# Minibinder design against a Streptomyces DUF4145 domain-containing protein

Target sequence: MTIGTTGNPAGGDDEQVRRLAAGSSNFGHLIGHEPLLVTLGCAAESYVHTDPHAAMVKARLFGEIMAKHLVTLVNVTVPGARQVDRINALTRAGVLVPQVGAWFEGIRTTGNRAVHEYYANVRAALQAVEACFRLGDWLHRSLDQTDTTHRVFLAPAPPSA

Starting minibinder: MKKDFTEEELKEIVKAAIEYKKTGSKEALEILLKYAQEFSGDPLEILAAYIEIMKRAEKALNQ

Predicted complex (target, then binder):
């Protein structure tokens, strides 16, 4: 019994999340599927230049939430609690084609470096955020097949001098 | 490129959906994803196709 849809067609009632969604061409359209993806994606893209470590950590969390969402949608059994276990289970089930799997893996390995090695790099942060965008676009197209918008990743601009 | 399933195909899909929901059978999921791939033809659309197939199975069960 999934009563979580208490008359909220967009899936998010939080005024803050709606404001984030309105301001993000990269992630705003995800609000109707999972508002946490909007929060994490917007945070990641906002940090790319000012705190690339934080951006990579937020991208890592975005990937984890996305994988958990897919596990629930397809009802895949996952034998462990790590992100690699979720990615592997979804791949073996046939849900993740190689390109989608590569986006997940890139986010995971980059995020693990940020967390475990205190690695910070603007280029790596940009690549991770772009992979999050591509995962989100793929999910949105899968869940809302009437939306034919061709979305292009808008790389966050460096801060003004 | 959308495919209408035959009565026999829909029965197999419904049977697999029930089995998968009840037991998590890998064999049942393989059947469901096989039909999802045939329905779509595009590998990137397999998730969309799976969701549609499960919706059709649920509808058939409520008849």
């Amino acid at each position: 019994m999934t009563i979580g849809t208490t008359g909220n067609p967009a899936g998010g009632d939080d005024e803050q999340v709606r404001r984030l969604a309105a301001g993000s061409s990269n992630f705003g359209h995800l609000i109707g599927h999972e508002p946490l993806l909007v929060t994490l994606g917007c945070a990641a893209e906002s940090y790319v230049h000012t705190d690339p470590h934080a951006a990579m950590v937020k991208a890592r969390l975005f990937g984890e939430i996305m994988a958990k969402h897919l596990v629930t949608l397809v009802n895949v059994t996952v034998p462990g609690a790590r992100q690699v276990d979720r990615i592997n289970a979804l791949t073996r089930a046939g849900v993740l084609v190689p390109q989608v799997g590569a986006w997940f893996e890139g986010i995971r390995t980059t995020g693990n470096r940020a967390v475990h090695e205190y690695y910070a790099n603007v280029r790596a942060a940009l690549q991770a955020v772009e992979a999050c965008f591509r995962l989100g676009d793929w999910l949105h197209r899968s869940l809302d097949q009437t939306d034919t918008t061709h979305r292009v990743f808008l790389a966050p601009a460096p801060p003004s001098a | 490129m959308k495919k209408d399933f035959t009565e026999e195909e829909l029965k197999e899909i419904v049977k697999a959906a029930i089995e998968y929901k009840k037991t998590g059978s890998k064999e049942a999921l393989e059947i469901l994803l096989k039909y999802a791939q045939e329905f779509s033809g595009d590998p990137l659309e397999i998730l969309a196709a799976y969701i549609e197939i499960m919706k059709r199975a649920e509808k058939a069960l409520n008849q």

All structures and binding outcomes here come from computation, not from measurement.

## 1. L44E

Problem: Leu44, in the binder's third helix, hydrogen-bonds through its backbone to target Trp138. True or false: L44E lowers predicted binding relative to the starting design, which serves as the parent.

Solution: True, it falls, and the parent stays. No reliable binding arrangement emerges. A charged carboxylate may be costly to shield from water beside the tryptophan ring.

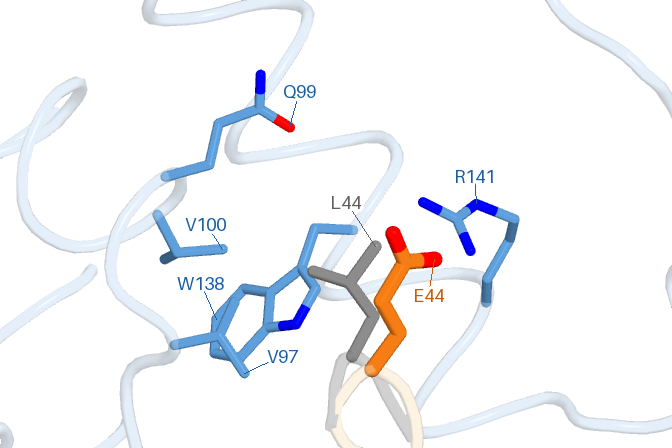
L44E near target Val97, Val100 and Trp138, with the old side chain gray, the new one orange and target residues blue. Each close-up shows one of several predicted models, with close polar atoms joined by dashes; the text goes by what most predictions agree on, which may be fewer bonds.

## 2. Y20H

Problem: Tyr20, in the binder's first helix, hydrogen-bonds to the backbone of target Val74 and Asn75 and rests against Asn75. Is the target predicted to be held less tightly after Y20H?

Solution: No, far more tightly, and this design becomes the parent. His20 keeps those contacts and adds a hydrogen bond from its own backbone to Asn75. Binder Leu29 now meets target Val74, and binder Ile51 meets target Leu73. The smaller ring probably lets the binder settle closer.

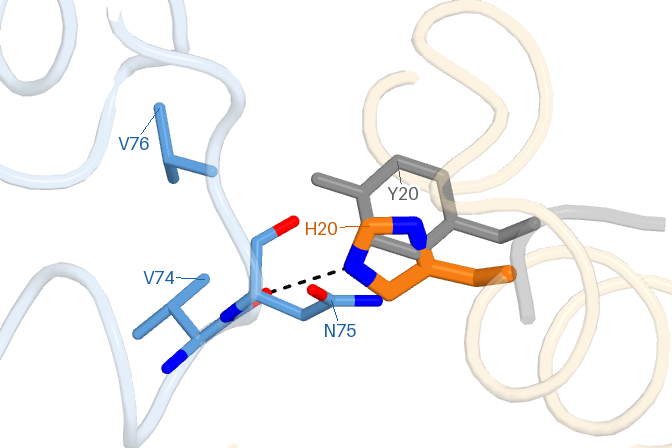
Y20H with target Val74, Asn75 and Val76.

## 3. A48L

Problem: Ala48, in the binder's third helix, lies against target Ser142 and Gln145, with a backbone hydrogen bond to the latter. After A48L, does predicted binding go down?

Solution: Yes, steeply, so the parent stays. The binder's placement becomes uncertain. Leucine probably needs more room than this close approach allows.

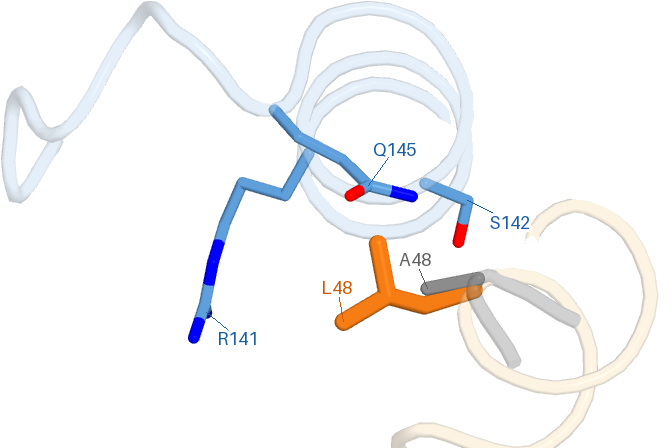
A48L with target Arg141, Ser142 and Gln145.

## 4. L47A

Problem: Leu47, in the binder's third helix, nestles against target Trp138 and Ser142. Can you tell whether L47A damages the interface?

Solution: Yes, predicted binding suffers badly, and the replacement is dropped. No dependable complex appears. Alanine likely leaves a gap where leucine covers the tryptophan.

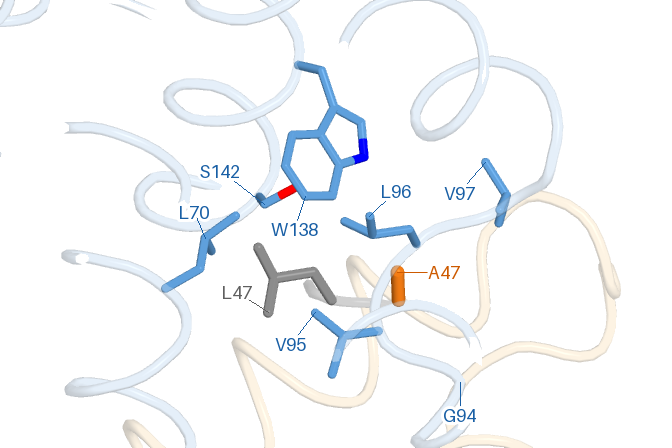
L47A amid target residues including Val97, Trp138 and Ser142.

## 5. K21Y and L29F

Problem: Lys21, in the binder's first helix, grazes target Asn75, while Leu29, in its second, contacts target Val74. True or false: K21Y with L29F is predicted to bind less tightly than the parent.

Solution: True, much less tightly, and neither is kept. The docking is unresolved. Either aromatic ring could crowd this edge of the site, but their effects cannot be separated.

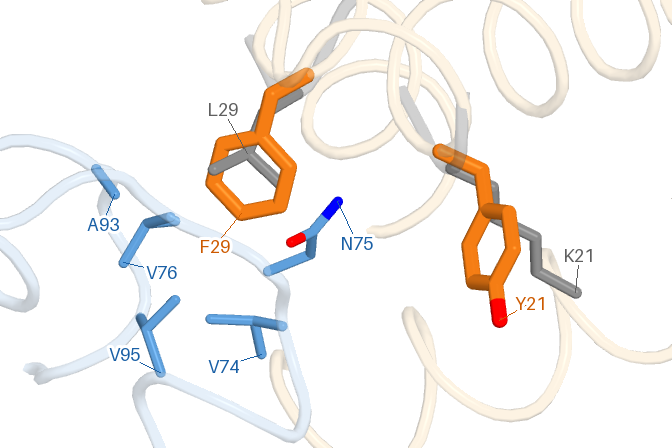
K21Y and L29F near target Val74, Asn75 and Ala93.

## 6. I18E and H20Y

Problem: In the binder's first helix, Ile18 has no lasting target contact, while His20 hydrogen-bonds to target Val74 and Asn75. Will the modelled grip loosen after I18E and H20Y?

Solution: Yes, greatly, and the parent stands. Glu18 makes no lasting contact either. Tyr20 still bonds to the target backbone, but its own backbone bond to Asn75 is missing. Binder Leu29 leaves target Val74, and binder Lys26 sits near target Arg92, a like charge. Undoing Y20H probably explains much of the loss, though Glu18 may contribute.

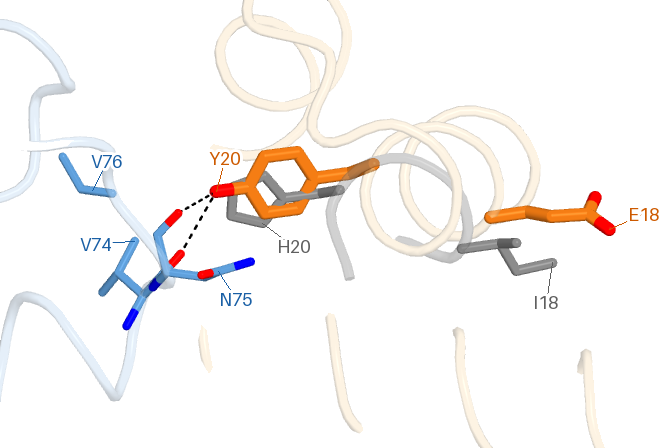
I18E and H20Y, with target Val74, Asn75 and Val76 drawn.

## 7. L29A and L44A

Problem: Binder Leu29 touches target Val74, and the backbone of binder Leu44 bonds to target Trp138. Does predicted binding drop after L29A and L44A?

Solution: Yes, sharply, and both are discarded. No trustworthy placement is found. Trimming two leucines plausibly removes too much nonpolar surface, with each one's share unknown.

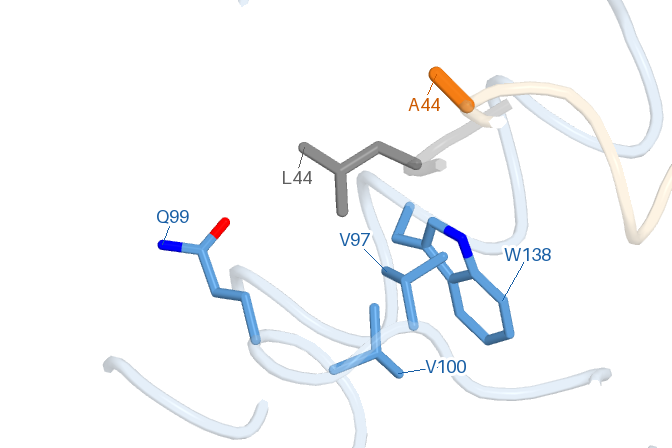
L44A with target Val97, Val100 and Trp138.

## 8. I51A

Problem: Ile51, in the binder's third helix, contacts target Leu73 and Leu143. Would you say I51A harms the interface?

Solution: Yes, predicted binding suffers heavily, so Ile51 stays. The complex is left ill-defined. A lone methyl group is probably too short to bridge the two target leucines.

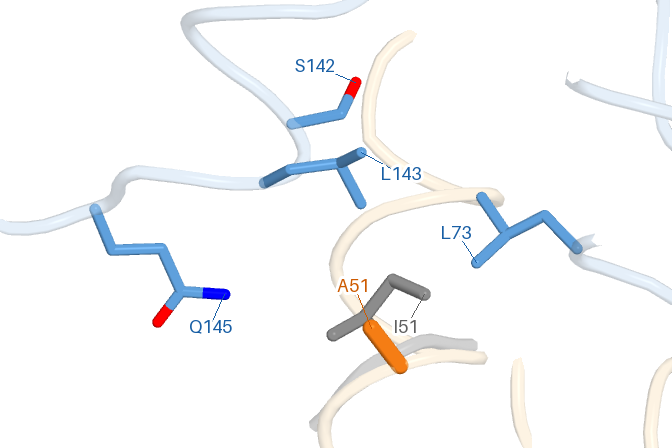
I51A with target Leu73, Ser142 and Leu143.

## 9. Y50K

Problem: Tyr50, in the binder's third helix, leans against target Val74. True or false: the Y50K design has weaker predicted binding than the parent.

Solution: True, far weaker, and the parent remains. The binder finds no clear seat. Lysine trades a broad ring for a flexible, charged chain, likely a poor partner for valine.

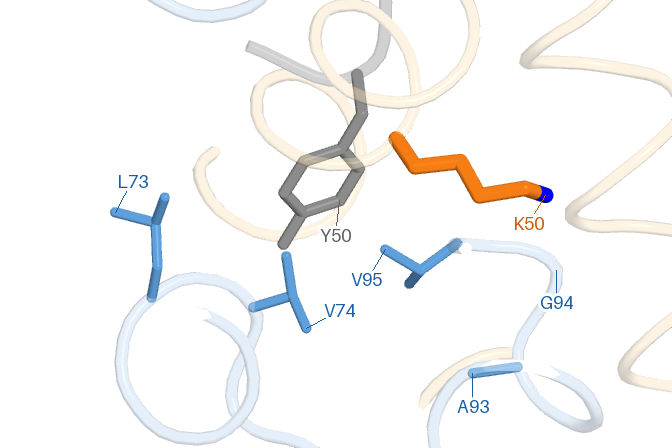
Y50K near target Leu73, Val74 and Val95.

## 10. P43F

Problem: Pro43, at the start of the binder's third helix, touches target Val97. Is the target expected to be bound less tightly after P43F?

Solution: Yes, much less tightly, so proline stays. No convincing arrangement results. Phenylalanine may be too bulky here, and it also gives up the rigidity that helps proline start a helix.

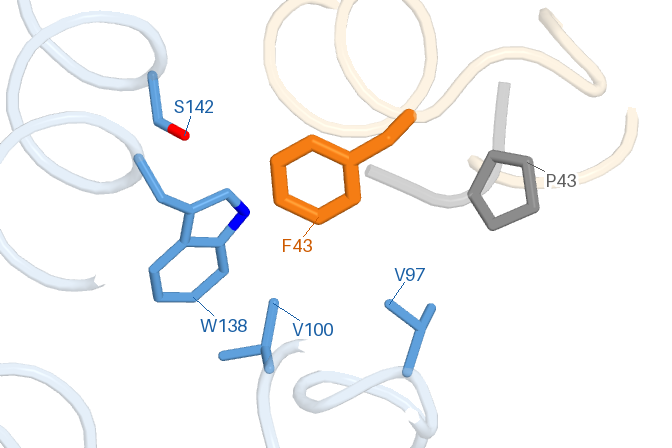
P43F laid onto the earlier design's pose, with target Val97, Val100 and Trp138.

## 11. L44Q

Problem: Binder Leu44 has its backbone hydrogen bond to target Trp138. With L44Q, does predicted binding decline?

Solution: Yes, it declines, and the parent is kept. Gln44 preserves the bond, so the contacts do not explain the loss. Since glutamate also fares worse, this position may prefer a nonpolar side chain to a polar one, charged or not.

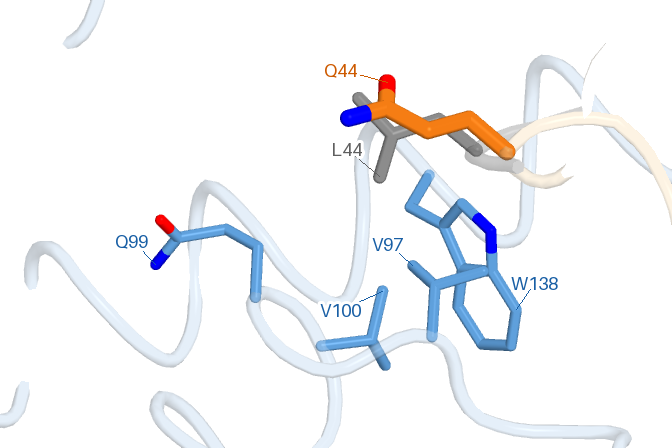
L44Q with target Val97, Gln99 and Trp138.

## 12. L47K

Problem: Binder Leu47 sits against target Trp138 and Ser142. Can you judge whether L47K hurts the interface?

Solution: Yes, predicted binding suffers severely, and Leu47 stays. How the partners meet becomes unclear. Lysine supplies the length that alanine lacks but would probably bury a charge, suggesting that both bulk and nonpolar character matter.

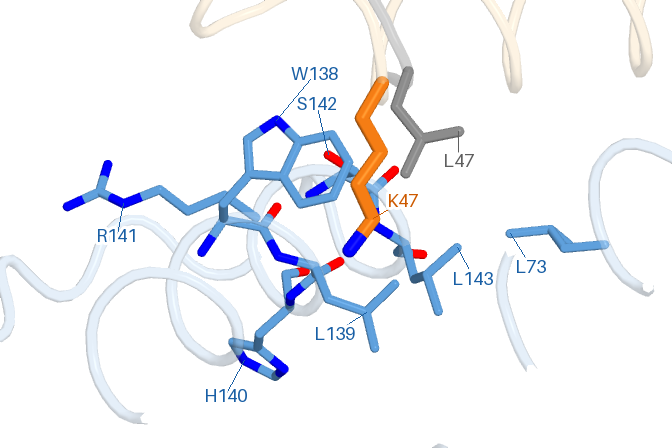
L47K laid onto the earlier design's pose, near target Leu73, Trp138 and Ser142.

## 13. H20M and L44Q

Problem: Binder His20 hydrogen-bonds to target Val74 and Asn75, and binder Leu44 to target Trp138. True or false: H20M with L44Q weakens predicted binding.

Solution: True, by a wide margin, and neither is carried forward. Met20 keeps its backbone bond and contact with Asn75 but loses the side-chain bonds to the target backbone, while Gln44 only brushes target Val97 and Trp138. Binder Leu29 shifts from target Val74 to Ala93, binder Leu33 leaves target Gly94, and binder Tyr50 gains a bond to the Val74 backbone. The loss exceeds that of L44Q alone, suggesting that histidine's polar ring matters.

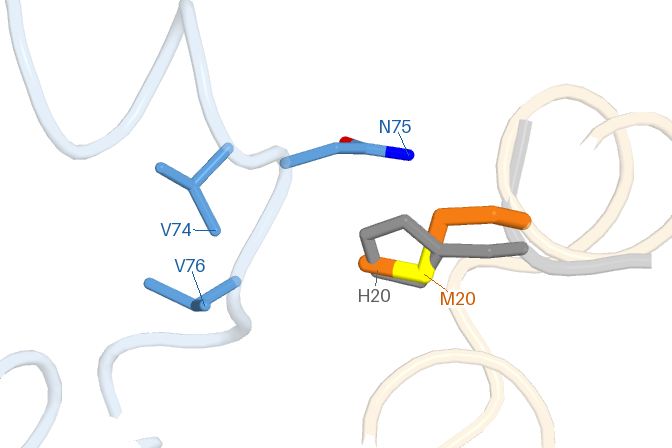
H20M with target Val74, Asn75 and Val76.

## 14. L29A and L33Q

Problem: In the binder's second helix, Leu29 touches target Val74, and Leu33 touches target Ala93 and Gly94. Will L29A and L33Q leave the target less tightly held in the prediction?

Solution: Yes, far less tightly, and the parent stands. No credible docking emerges. Shrinking one leucine and making the other polar probably erodes this helix's hydrophobic face, though neither replacement is tested alone.

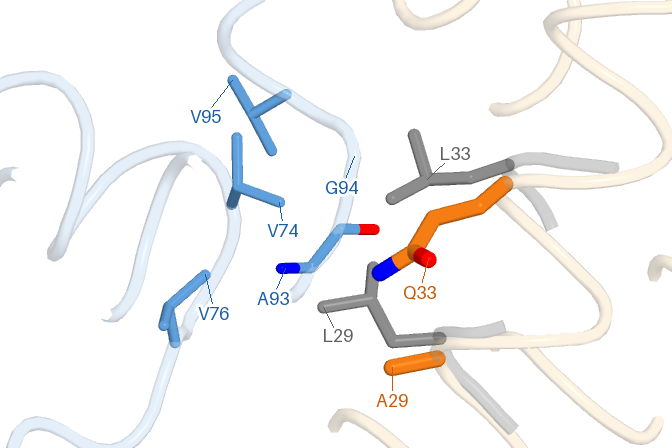
L29A and L33Q laid onto the earlier design's pose, with target Val74, Ala93 and Gly94.

## 15. I18V and L33M

Problem: Binder Ile18 makes no persistent target contact, and binder Leu33 lies against target Ala93 and Gly94. After I18V and L33M, does predicted binding go down?

Solution: No, it goes up, and this design becomes the parent. Val18 also lacks a persistent contact. Met33 touches target Gly94 and Val95, while binder Ile51 loses touch with target Leu73. Flexible, nonpolar methionine may follow the target loop better, but the gain belongs to the pair of replacements.

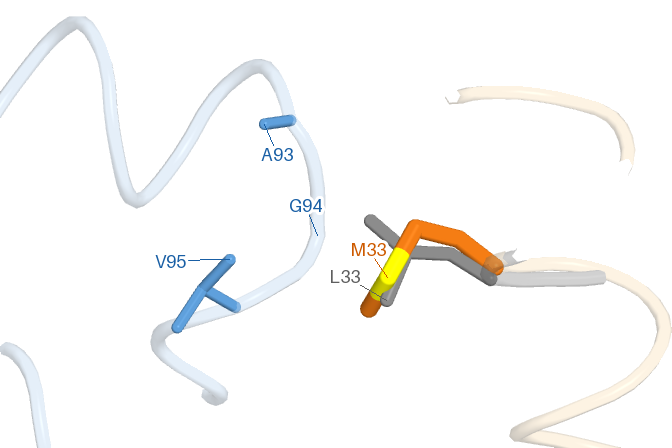
L33M with target Ala93, Gly94 and Val95.

## 16. G24P

Problem: Gly24, in the loop between the binder's first two helices, skims target Asn75 and Thr77. Would you expect G24P to damage the interface?

Solution: Yes, predicted binding suffers greatly, so glycine stays. The binder's position is left in doubt. Glycine permits backbone angles that proline cannot adopt, so the turn near binder His20 may distort.

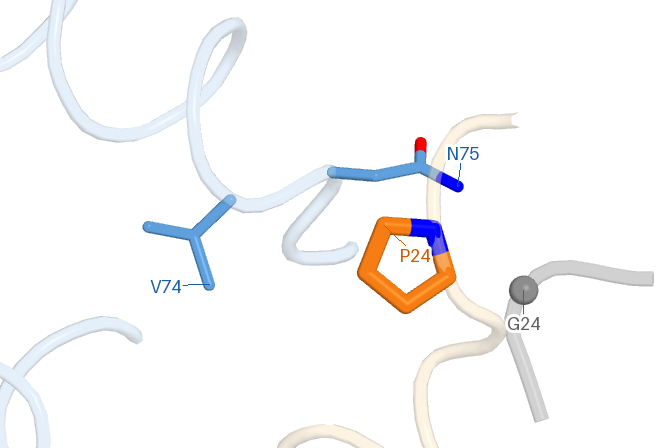
G24P laid onto the earlier design's pose, with target Val74 and Asn75.

## 17. L44F and L47S

Problem: Binder Leu44 bonds through its backbone to target Trp138, and binder Leu47 now contacts target Leu73, Trp138 and Ser142. True or false: L44F with L47S is predicted to bind less tightly than the parent.

Solution: True, far less tightly, and both are dropped. No well-defined complex results. Given L47A and L47K, small, polar serine could account for this by itself, leaving the effect of Phe44 unknown.

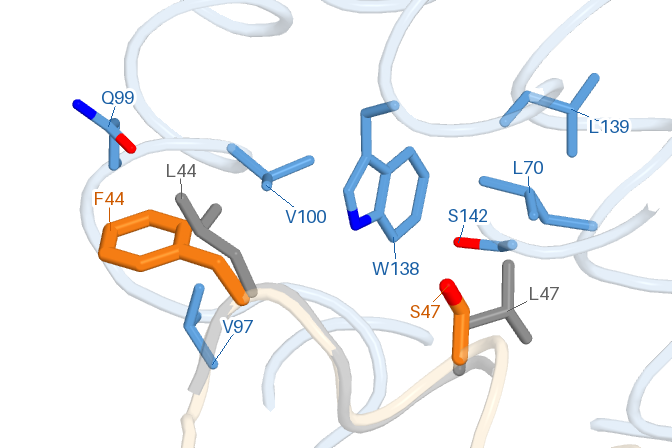
L44F and L47S laid onto the earlier design's pose, near target Val97, Trp138 and Ser142.

## 18. F39A

Problem: Phe39, in the binder's second helix, has no regular contact with the target. Will predicted binding be weaker after F39A?

Solution: No, it is stronger, and the replacement is kept. Ala39 has no regular contact either, but binder Leu44 now presses against target Trp138 as well as bonding to it. The effect is presumably indirect, with removal of the ring perhaps letting the helices adjust.

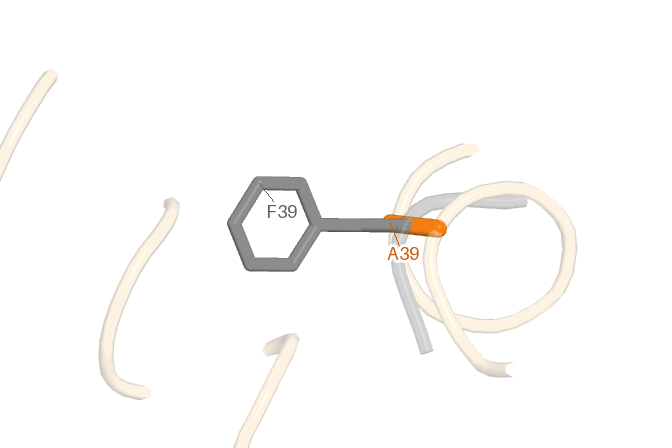
F39A, with no target residue close enough to be drawn.

## What the predictions favor

The best design carries I18V, Y20H, L33M and F39A. It is predicted to bind far better than the starting minibinder, with a confidently modelled interface.

Final sequence: MKKDFTEEELKEIVKAAVEHKKTGSKEALEILMKYAQEASGDPLEILAAYIEIMKRAEKALNQ

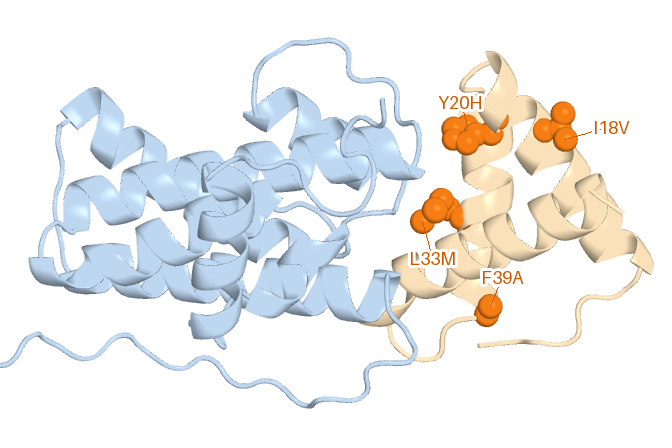
The final complex, with the target pale blue, the binder pale orange and side chains that differ from the start as orange spheres.

The predictions favor a largely nonpolar binder face with a polar anchor at one edge. That anchor is His20, which hydrogen-bonds to the backbone of target Val74 and Asn75 and gives the largest gain over tyrosine.

The binder's third helix carries much of the remaining interface. It favors nonpolar bulk at Leu44 and Leu47 against target Trp138, at Tyr50 against target Val74, and at Ile51 against target Leu73 and Leu143. It favors compact residues at Pro43, beside target Val97, and Ala48, beside target Ser142 and Gln145. In the second helix, Leu29 covers target Val74 and Met33 meets target Gly94 and Val95, although evidence for both comes only from paired replacements. Away from the target, the binder does better with alanine than phenylalanine at position 39.

On the binder, the predictions argue against charge at positions 44, 47 and 50, glutamine at 44, trimming 47 or 51 to alanine, bulky residues at 43 or 48, and proline in place of Gly24.